# Tuning an antibody against a DUF3889 protein

The binder covers a patch of strands and loops, rich in aromatic side chains, on a DUF3889 domain-containing protein from Bacillota.

Target: MLHMFNDVITFPPMKQGRTLVKTYNTYPNAIKQVSASLAGIDYGFSEEQGMFFRSETEVSSTVLTPYQFQISVTFGFRSRQFDKPTDAHIKYNVIAEFR

Starting antibody Fv: VH: QVQLVQSGAEVKKTGSSVKVSCKASGYTFDDYVMHWVRQAPGQALEWMGHFDPVEDKTKYNDKFKGRVTLTVDRSMSTAYMELSSLRSEDTAMYYCKTQQLKFAYWGQGTMVTVSS VL: DIVMTQSPDSLAVSLGERATINCKSSQSLYDSNNPLIQLTWYQQKPGQPPKLLIYWASRRASGVPDRFSGSGSGTDFTLTISSLQAEDVAVYYCQNYHDYTATFGQGTKVEIK

The two are predicted to dock like this:
């Protein structure tokens, strides 16, 4: 049986890319598989930061146990100057299939 | 068609034991947690424990202090709940149940009456 | 251990009117590491096993009429019957799952006024 929902991971202001994770417990519902996809990116730049020339956003899923899965989001970008970072909100869709 | 069929009503004396069976059909027994819940007459539902066939683990409500034993026979798709050292307050309807998201299945219930 | 407290203990509502049942947990059921809220609502009619109404706080089970809805988060949860029907006379229970264990509320009896 498929179940679909949306969620978000917020990256605090940072000077370099990183990975943040969110873990979901589904007990007593046993997981078959999980898929996640990027749904939205909300971040901004100040004029002092200038144009960015590379940005990376990656969303992935891992089933850890029959009742637990994890969504990993990697977010980062490169710009000419990166000394006034802002929050980033990375939205994703989850499709979980249960046994 | 999913069904959970429990064994028949029992009348027991204090200090004895009772073993209730729950035979599952119409689904893959080994994929879903089996819970045991009881209800004394006129009272609320009370969770007794579960057997998880996916991880092969059992969890008990500590209130019963080891008086409850949950076992299964996978070849017969049957779960068992044994309650020992019976007391009059153990008089209740005993249910097996399984649930996966929007689907839930309950046994018909087994009345256990305990008298001295 | 988590205690689930329902209110009211009993409720009388006229046919076609709204019925509201509350359930409060002794601890928050929200966890930033587990955003799926493990709260369930059951309906039990006399002489019958309980029937699943709502799972994950707000999701209707299979075959449940859309007059039933669940809401809430943290410690406070609500079951609403938007237009009470005669067949809705029953006892309603909330239940949580926490740390592989389950706890039921004491039940709320709903009657026709």
């Amino acid at each position: 049986m498929l179940h679909m929902f949306n969620d978000v991971i917020t990256f605090p202001p940072m000077k370099q890319g990183r990975t943040l994770v969110k873990t979901y417990n589904t007990y007593p519902n046993a997981i078959k598989q999980v898929s996640a996809s990027l749904a939205g990116i909300d971040y901004g730049f100040s004029e002092e930061q200038g144009m960015f020339f590379r940005s990376e956003t990656e969303v992935s899923s891992t089933v850890l146990t029959p009742y637990q899965f994890q969504i990993s989001v990697t977010f980062g970008f490169r710009s000419r100057q990166f000394d006034k970072p802002t929050d980033a909100h990375i939205k994703y869709n989850v499709i979980a299939e249960f046994r | 068609q999913v069904q959970l069929v429990q064994s028949g009503a029992e009348v027991k004396k204090t200090g004895s034991s009772v073993k209730v069976s729950c035979k599952a059909s119409g689904y893959t027994f080994d994929d879903y947690v089996m819970h045991w819940v009881r209800q004394a007459p006129g009272q609320a539902l009370e969770w007794m424990g579960h057997f998880d066939p996916v991880e092969d683990k059992t969890k008990y409500n500590d209130k019963f202090k080891g008086r409850v034993t949950l076992t299964v026979d996978r070849s017969m798709s049957t779960a068992y709940m044994e309650l020992s050292s019976l007391r009059s307050e153990d008089t209740a309807m005993y249910y097996c149940k399984t649930q996966q998201l929007k689907f839930a299945y309950w046994g018909q219930g087994t009345m256990v009456t305990v008298s001295s | 251990d988590i205690v689930m407290t329902q209110s009211p203990d009993s409720l009388a509502v006229s046919l076609g009117e709204r019925a509201t049942i509350n359930c409060k947990s002794s601890q928050s059921l929200y966890d930033s590491n587990n955003p799926l809220i493990q709260l369930t609502w059951y309906q039990q009619k006399p002489g019958q096993p309980p029937k699943l109404l709502i799972y994950w706080a707000s999701r209707r089970a299979s075959g449940v009429p859309d007059r039933f809805s669940g809401s809430g988060s943290g410690t406070d949860f609500t079951l609403t019957i938007s237009s009470l029907q005669a067949e809705d006379v029953a006892v309603y229970y909330c239940q949580n799952y926490h740390d592989y264990t389950a706890t039921f509320g004491q039940g709320t009896k709903v009657e026709i006024k």

Numbering is sequential along each chain. Binder residues are marked heavy or light; all others are the target's. Each candidate is compared with the parent, the best design so far. Structures and outcomes alike are computed, not measured.

## Heavy Y32H, light N33D

Are these mutations likely to make the binder stickier? Yes, likely stickier, and they carry forward.

Heavy Tyr32 rested against Arg99 and hydrogen-bonded to its backbone; histidine only grazes it. Light Asp33 brushes Asp7 and Lys22, where asparagine had no stable contact. Attraction to the lysine may help, but these sparse contacts leave the gain unexplained.

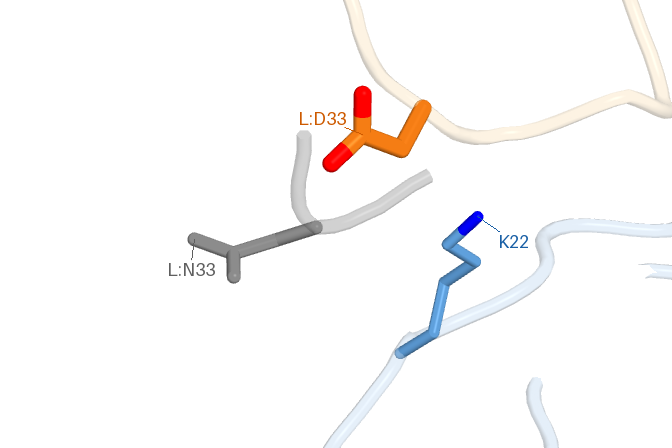
Light N33D near target Lys22, with the old binder laid onto the new pose, the old side chain gray, the new orange and the target blue. In every panel, a dashed line is a polar contact in that particular model; only those that persist from model to model count as bonds in the text.

## Heavy V54F/F103H, light Y100N

Is this candidate predicted to at least match the parent? No, it falls short.

Heavy Phe54 trades valine's Ala30 contact for Arg99, which loses its salt bridge to heavy Asp31. Heavy His103 nearly leaves Met1, and light Asn100 keeps Tyr27 but drops Tyr67. Crowding near the arginine or lost aromatic packing could be responsible.

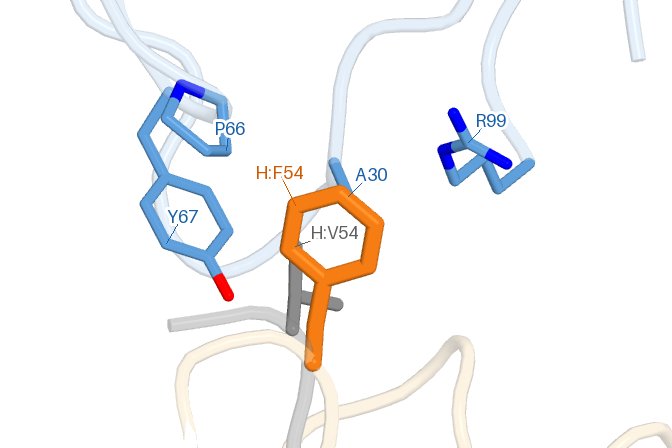
Heavy V54F with target Ala30, Pro66, Tyr67 and Arg99.

## Heavy H32F/E55V/L101I

Do these make a better, worse or equivalent binder? Equivalent, by prediction, so the parent stays.

Heavy Phe32 restores packing against Arg99, while heavy Val55 keeps Pro66 but loses Tyr67. Heavy Ile101 retains leucine's neighbors without its backbone hydrogen bond to Asn29. Gains and losses may cancel.

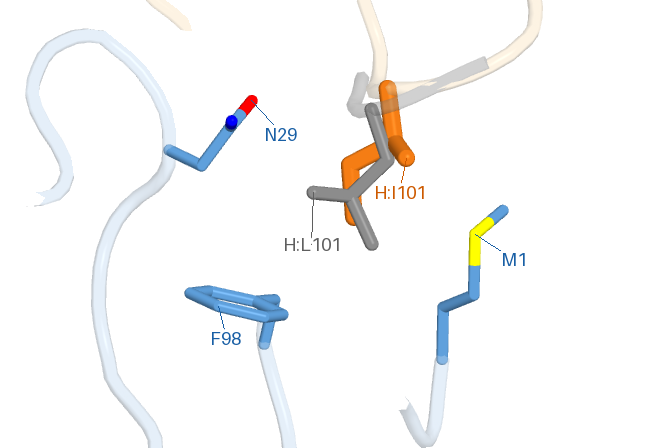
Heavy L101I with target Met1, Asn29 and Phe98.

## Heavy F103L, light Y100R

How is predicted binding affected? Hardly at all, and neither mutation is kept.

Heavy Leu103 still meets Met1, suggesting that a nonpolar side chain suffices. Light Arg100 lies against Tyr27 and Tyr67 as tyrosine did, plausibly because its flat, charged tip suits aromatic rings.

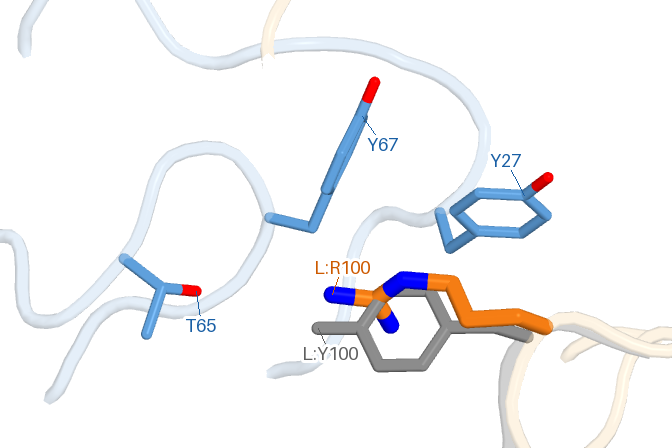
Light Y100R with target Tyr27, Thr65 and Tyr67.

## Heavy D31P/F103Y

Would this pair be expected to raise or lower binding? Lower it, most likely.

Heavy Pro31 touches Arg99 but cannot form aspartate's salt bridge. Heavy Tyr103 keeps the Met1 contact while adding a polar hydroxyl. The lost charge pair is a plausible cause, though the mutations are not separated.

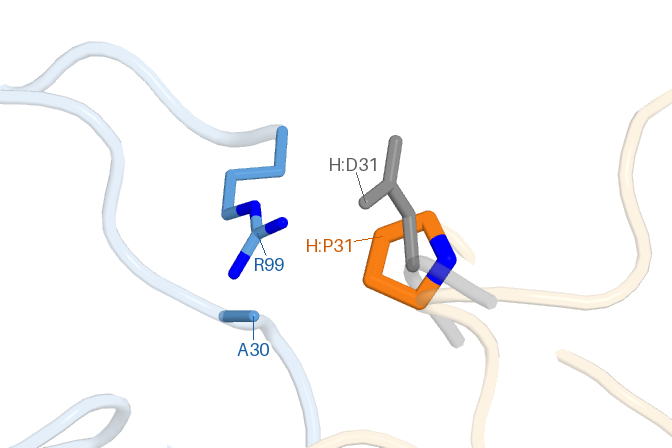
Heavy D31P with target Ala30 and Arg99.

## Heavy H32R/H35N

Is this candidate predicted to be affinity-enhancing, affinity-reducing or neutral? Neutral, leaving the parent in place.

Heavy Arg32, like histidine, only skims Arg99. Heavy Asn35 gives up histidine's Tyr27 contact, and heavy His50 stops packing there too. Heavy Gln100 may compensate by reaching Met1 and hydrogen-bonding to the Arg99 backbone.

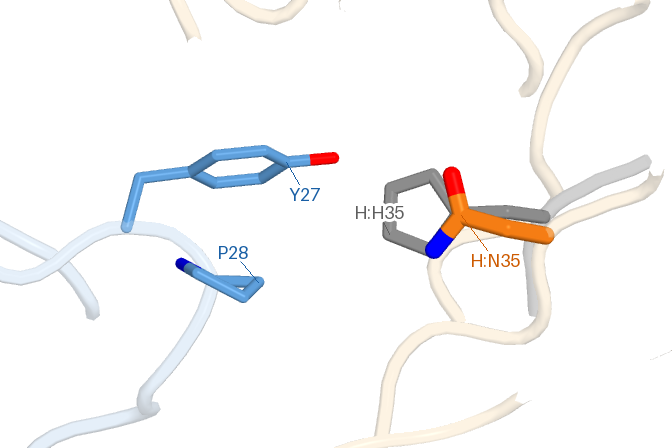
Heavy H35N with target Tyr27 and Pro28.

## Heavy E55W, light Y100W

Are these tryptophans likely to make the binder stickier? No, likely less sticky.

Heavy Trp55 adds Thr65 to glutamate's Pro66 and Tyr67 contacts, and light Trp100 retains Tyr27 and Tyr67. The contacts do not explain the decline, though both bulky rings border Tyr67 and might fit awkwardly.

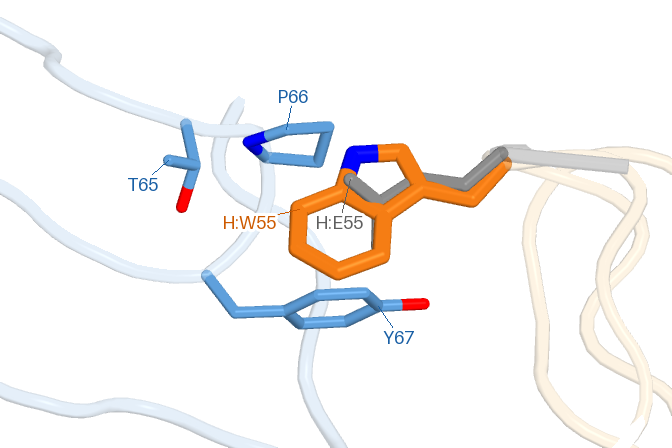
Heavy E55W with target Thr65, Pro66 and Tyr67.

## Heavy Q99E, light Y30D/P35V

Is this candidate expected to be at least as good as the parent? Yes, it surpasses it and takes its place.

Heavy Glu99 settles against Pro28, whereas glutamine grazed Asn29. Light Val35 keeps proline's Phe5 contact but loses Tyr24, and light position 30 has no lasting contact either way. Removing proline may relax CDR-L1, but no single mutation can be credited.

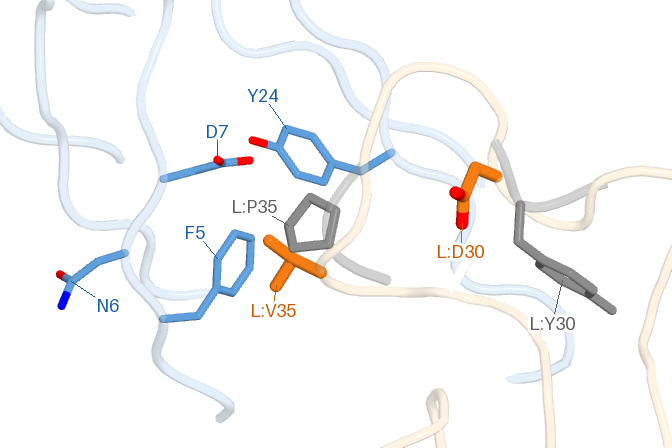
Light P35V and Y30D with target Phe5, Asn6, Asp7 and Tyr24.

## Heavy V54L, light V35F/L36Y

Is the modelled binder better, worse or equivalent? Worse.

Light Phe35 spreads from Phe5 across neighbors including Tyr24, Phe69 and Phe98. Light Tyr36 hydrogen-bonds to His3 but gives up leucine's Tyr24 and Phe69 contacts. Heavy Leu54 leaves Ala30 and Pro66 for Arg99. The new contacts may not repay what is displaced.

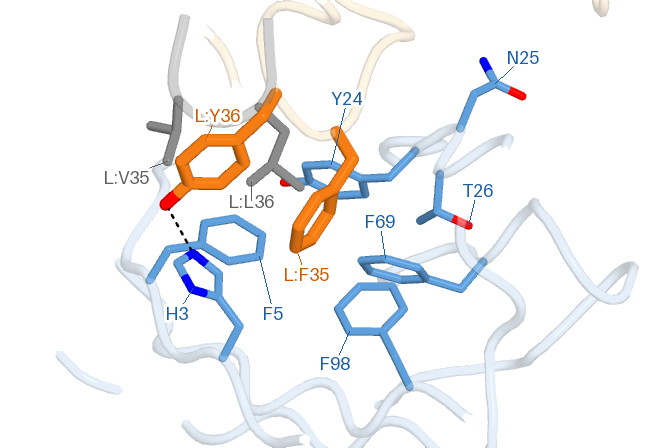
Light V35F/L36Y with target His3, Phe5, Tyr24 and Phe69, the old binder laid onto the new pose.

## Heavy Q100E, light L36F

What happens to predicted binding? Very little, and the parent stands.

Light Phe36 keeps leucine's Phe5, Tyr24 and Phe69 contacts and adds His3, Thr26 and Phe98. Heavy Glu100 rests on Met1, which glutamine only brushed. The aromatic patch appears to accept a ring, with no evident reward.

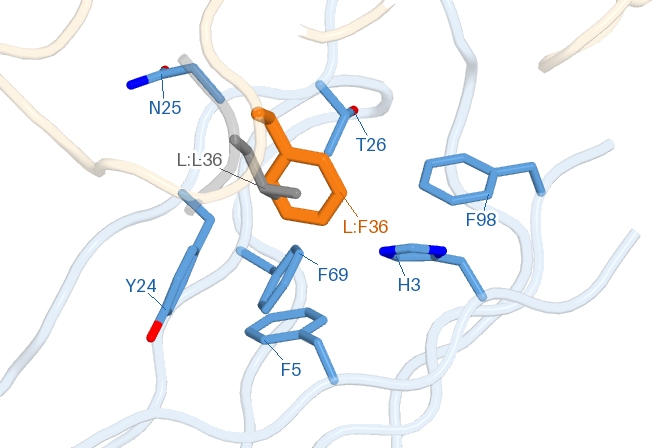
Light L36F with target His3, Phe5, Tyr24, Thr26, Phe69 and Phe98.

## Light N34D/R59N

Should we expect binding to rise or fall? To rise, most likely, and this becomes the parent.

Where asparagine had no steady partner, light Asp34 forms a salt bridge with Lys22, despite the like-charged Asp7 nearby. Light Asn59 largely surrenders arginine's packing and hydrogen bond with His3, while light Ser32 gains a hydrogen bond to Asn25. A more negative light chain may suit this surface, though neither mutation is tested alone.

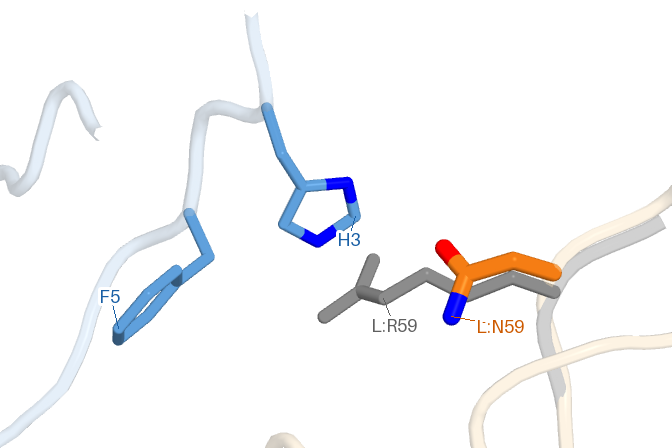
Light R59N with target His3 and Phe5.

## Heavy E99Q, light S32E

Is the expected effect on affinity enhancing, reducing or neutral? Neutral, so both are dropped.

Heavy position 99 skims Pro28 and Asn29 with or without its charge. Light Glu32 loses serine's Asn25 hydrogen bond and only brushes Lys22 and Thr23, suggesting that this bond is dispensable.

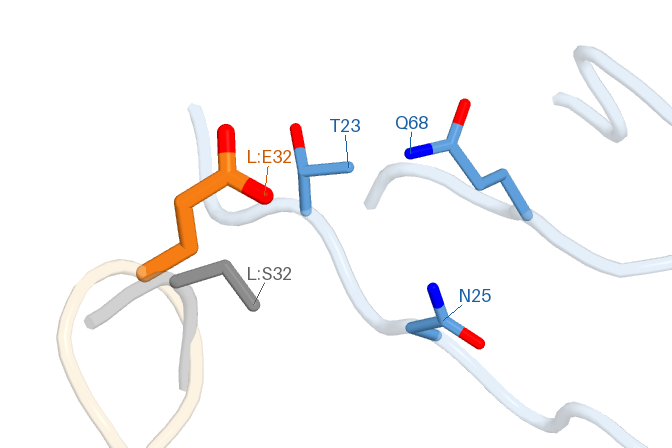
Light S32E with target Thr23, Asn25 and Gln68.

## Heavy Q100Y/L101H

Are these mutations likely to make the binder stickier? No, it is likely unchanged, and the parent remains.

In CDR-H3, heavy Tyr100 extends beyond Met1 to Phe98 and Arg99, hydrogen-bonding to their backbones. Heavy His101 keeps leucine's Met1 and Phe98 contacts and adds a hydrogen bond to His3. Losses elsewhere, including the heavy Asp31 salt bridge, may offset these gains.

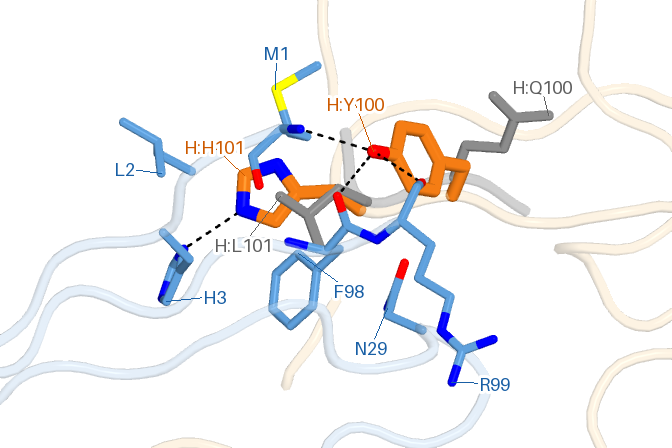
Heavy Q100Y/L101H with target Met1, His3, Asn29, Phe98 and Arg99.

## Light L36P/Y97D

Is this candidate predicted to equal or beat the parent? No, it falls short.

Light Pro36 retains Phe5 but loses Tyr24 and Phe69. Light Asp97 keeps Tyr27 but loses Pro28, as does heavy Val33. Both mutations shrink side chains that cover nonpolar surface, which probably accounts for the decline.

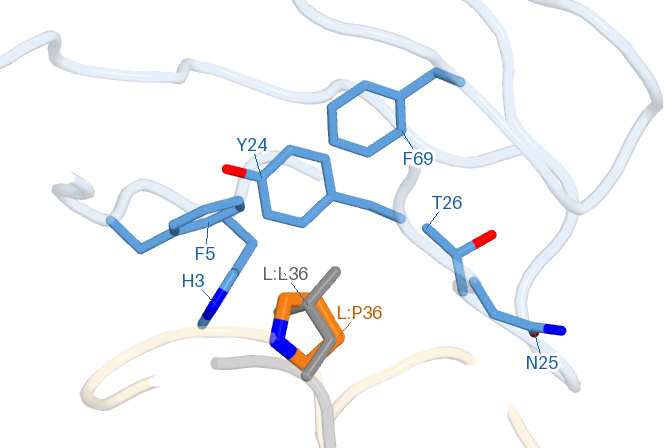
Light L36P with target Phe5, Tyr24 and Phe69.

## Heavy E99Q, light D33N

Do these reversions give a better, worse or equivalent binder? Equivalent, as modelled, so neither is adopted.

Heavy Gln99 again grazes Pro28 and Asn29. Light Asn33 keeps aspartate's Tyr24 contact, adds Lys22 and hydrogen-bonds to the Thr23 backbone, while light Asp34 loses its salt bridge. Polar contacts here appear interchangeable.

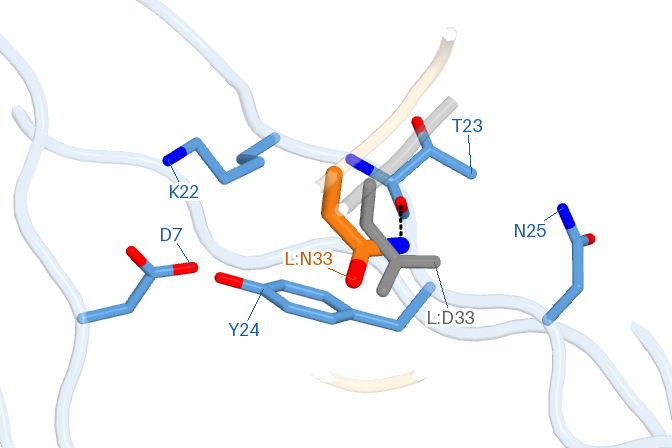
Light D33N with target Asp7, Lys22, Thr23, Tyr24 and Asn25.

## What this target wants

The best design carries heavy Y32H/Q99E and light Y30D/N33D/N34D/P35V/R59N. It is predicted to bind far better than the start, with a confidently modelled interface.

Final design: VH: QVQLVQSGAEVKKTGSSVKVSCKASGYTFDDHVMHWVRQAPGQALEWMGHFDPVEDKTKYNDKFKGRVTLTVDRSMSTAYMELSSLRSEDTAMYYCKTEQLKFAYWGQGTMVTVSS VL: DIVMTQSPDSLAVSLGERATINCKSSQSLDDSDDVLIQLTWYQQKPGQPPKLLIYWASNRASGVPDRFSGSGSGTDFTLTISSLQAEDVAVYYCQNYHDYTATFGQGTKVEIK

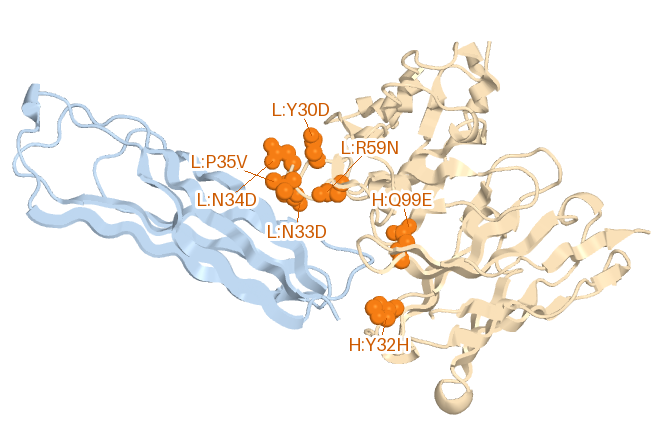
The final complex, with the target pale blue, the binder pale orange and side chains that differ from the start as orange spheres.

The predictions favor rings around Tyr27, supplied by heavy His50 and light Tyr97 and Tyr100, though arginine seems tolerated at light 100. They favor leucine or phenylalanine at light 36 against Phe5, Tyr24 and Phe69, and at heavy 103 against Met1. Heavy Leu101 and light Trp56 cover Phe98, and heavy Asp52 hydrogen-bonds to Tyr67. Acidic side chains suit heavy 31 beside Arg99 and light 34 beside Lys22, although neither salt bridge appears indispensable.

Since mutations come in groups, the warnings are tentative: avoid enlarging heavy Val54, pairing tryptophans around Tyr67, putting polar rings at heavy 103, or shrinking light Leu36 and Tyr97. Extra contacts alone do not reliably improve predicted binding.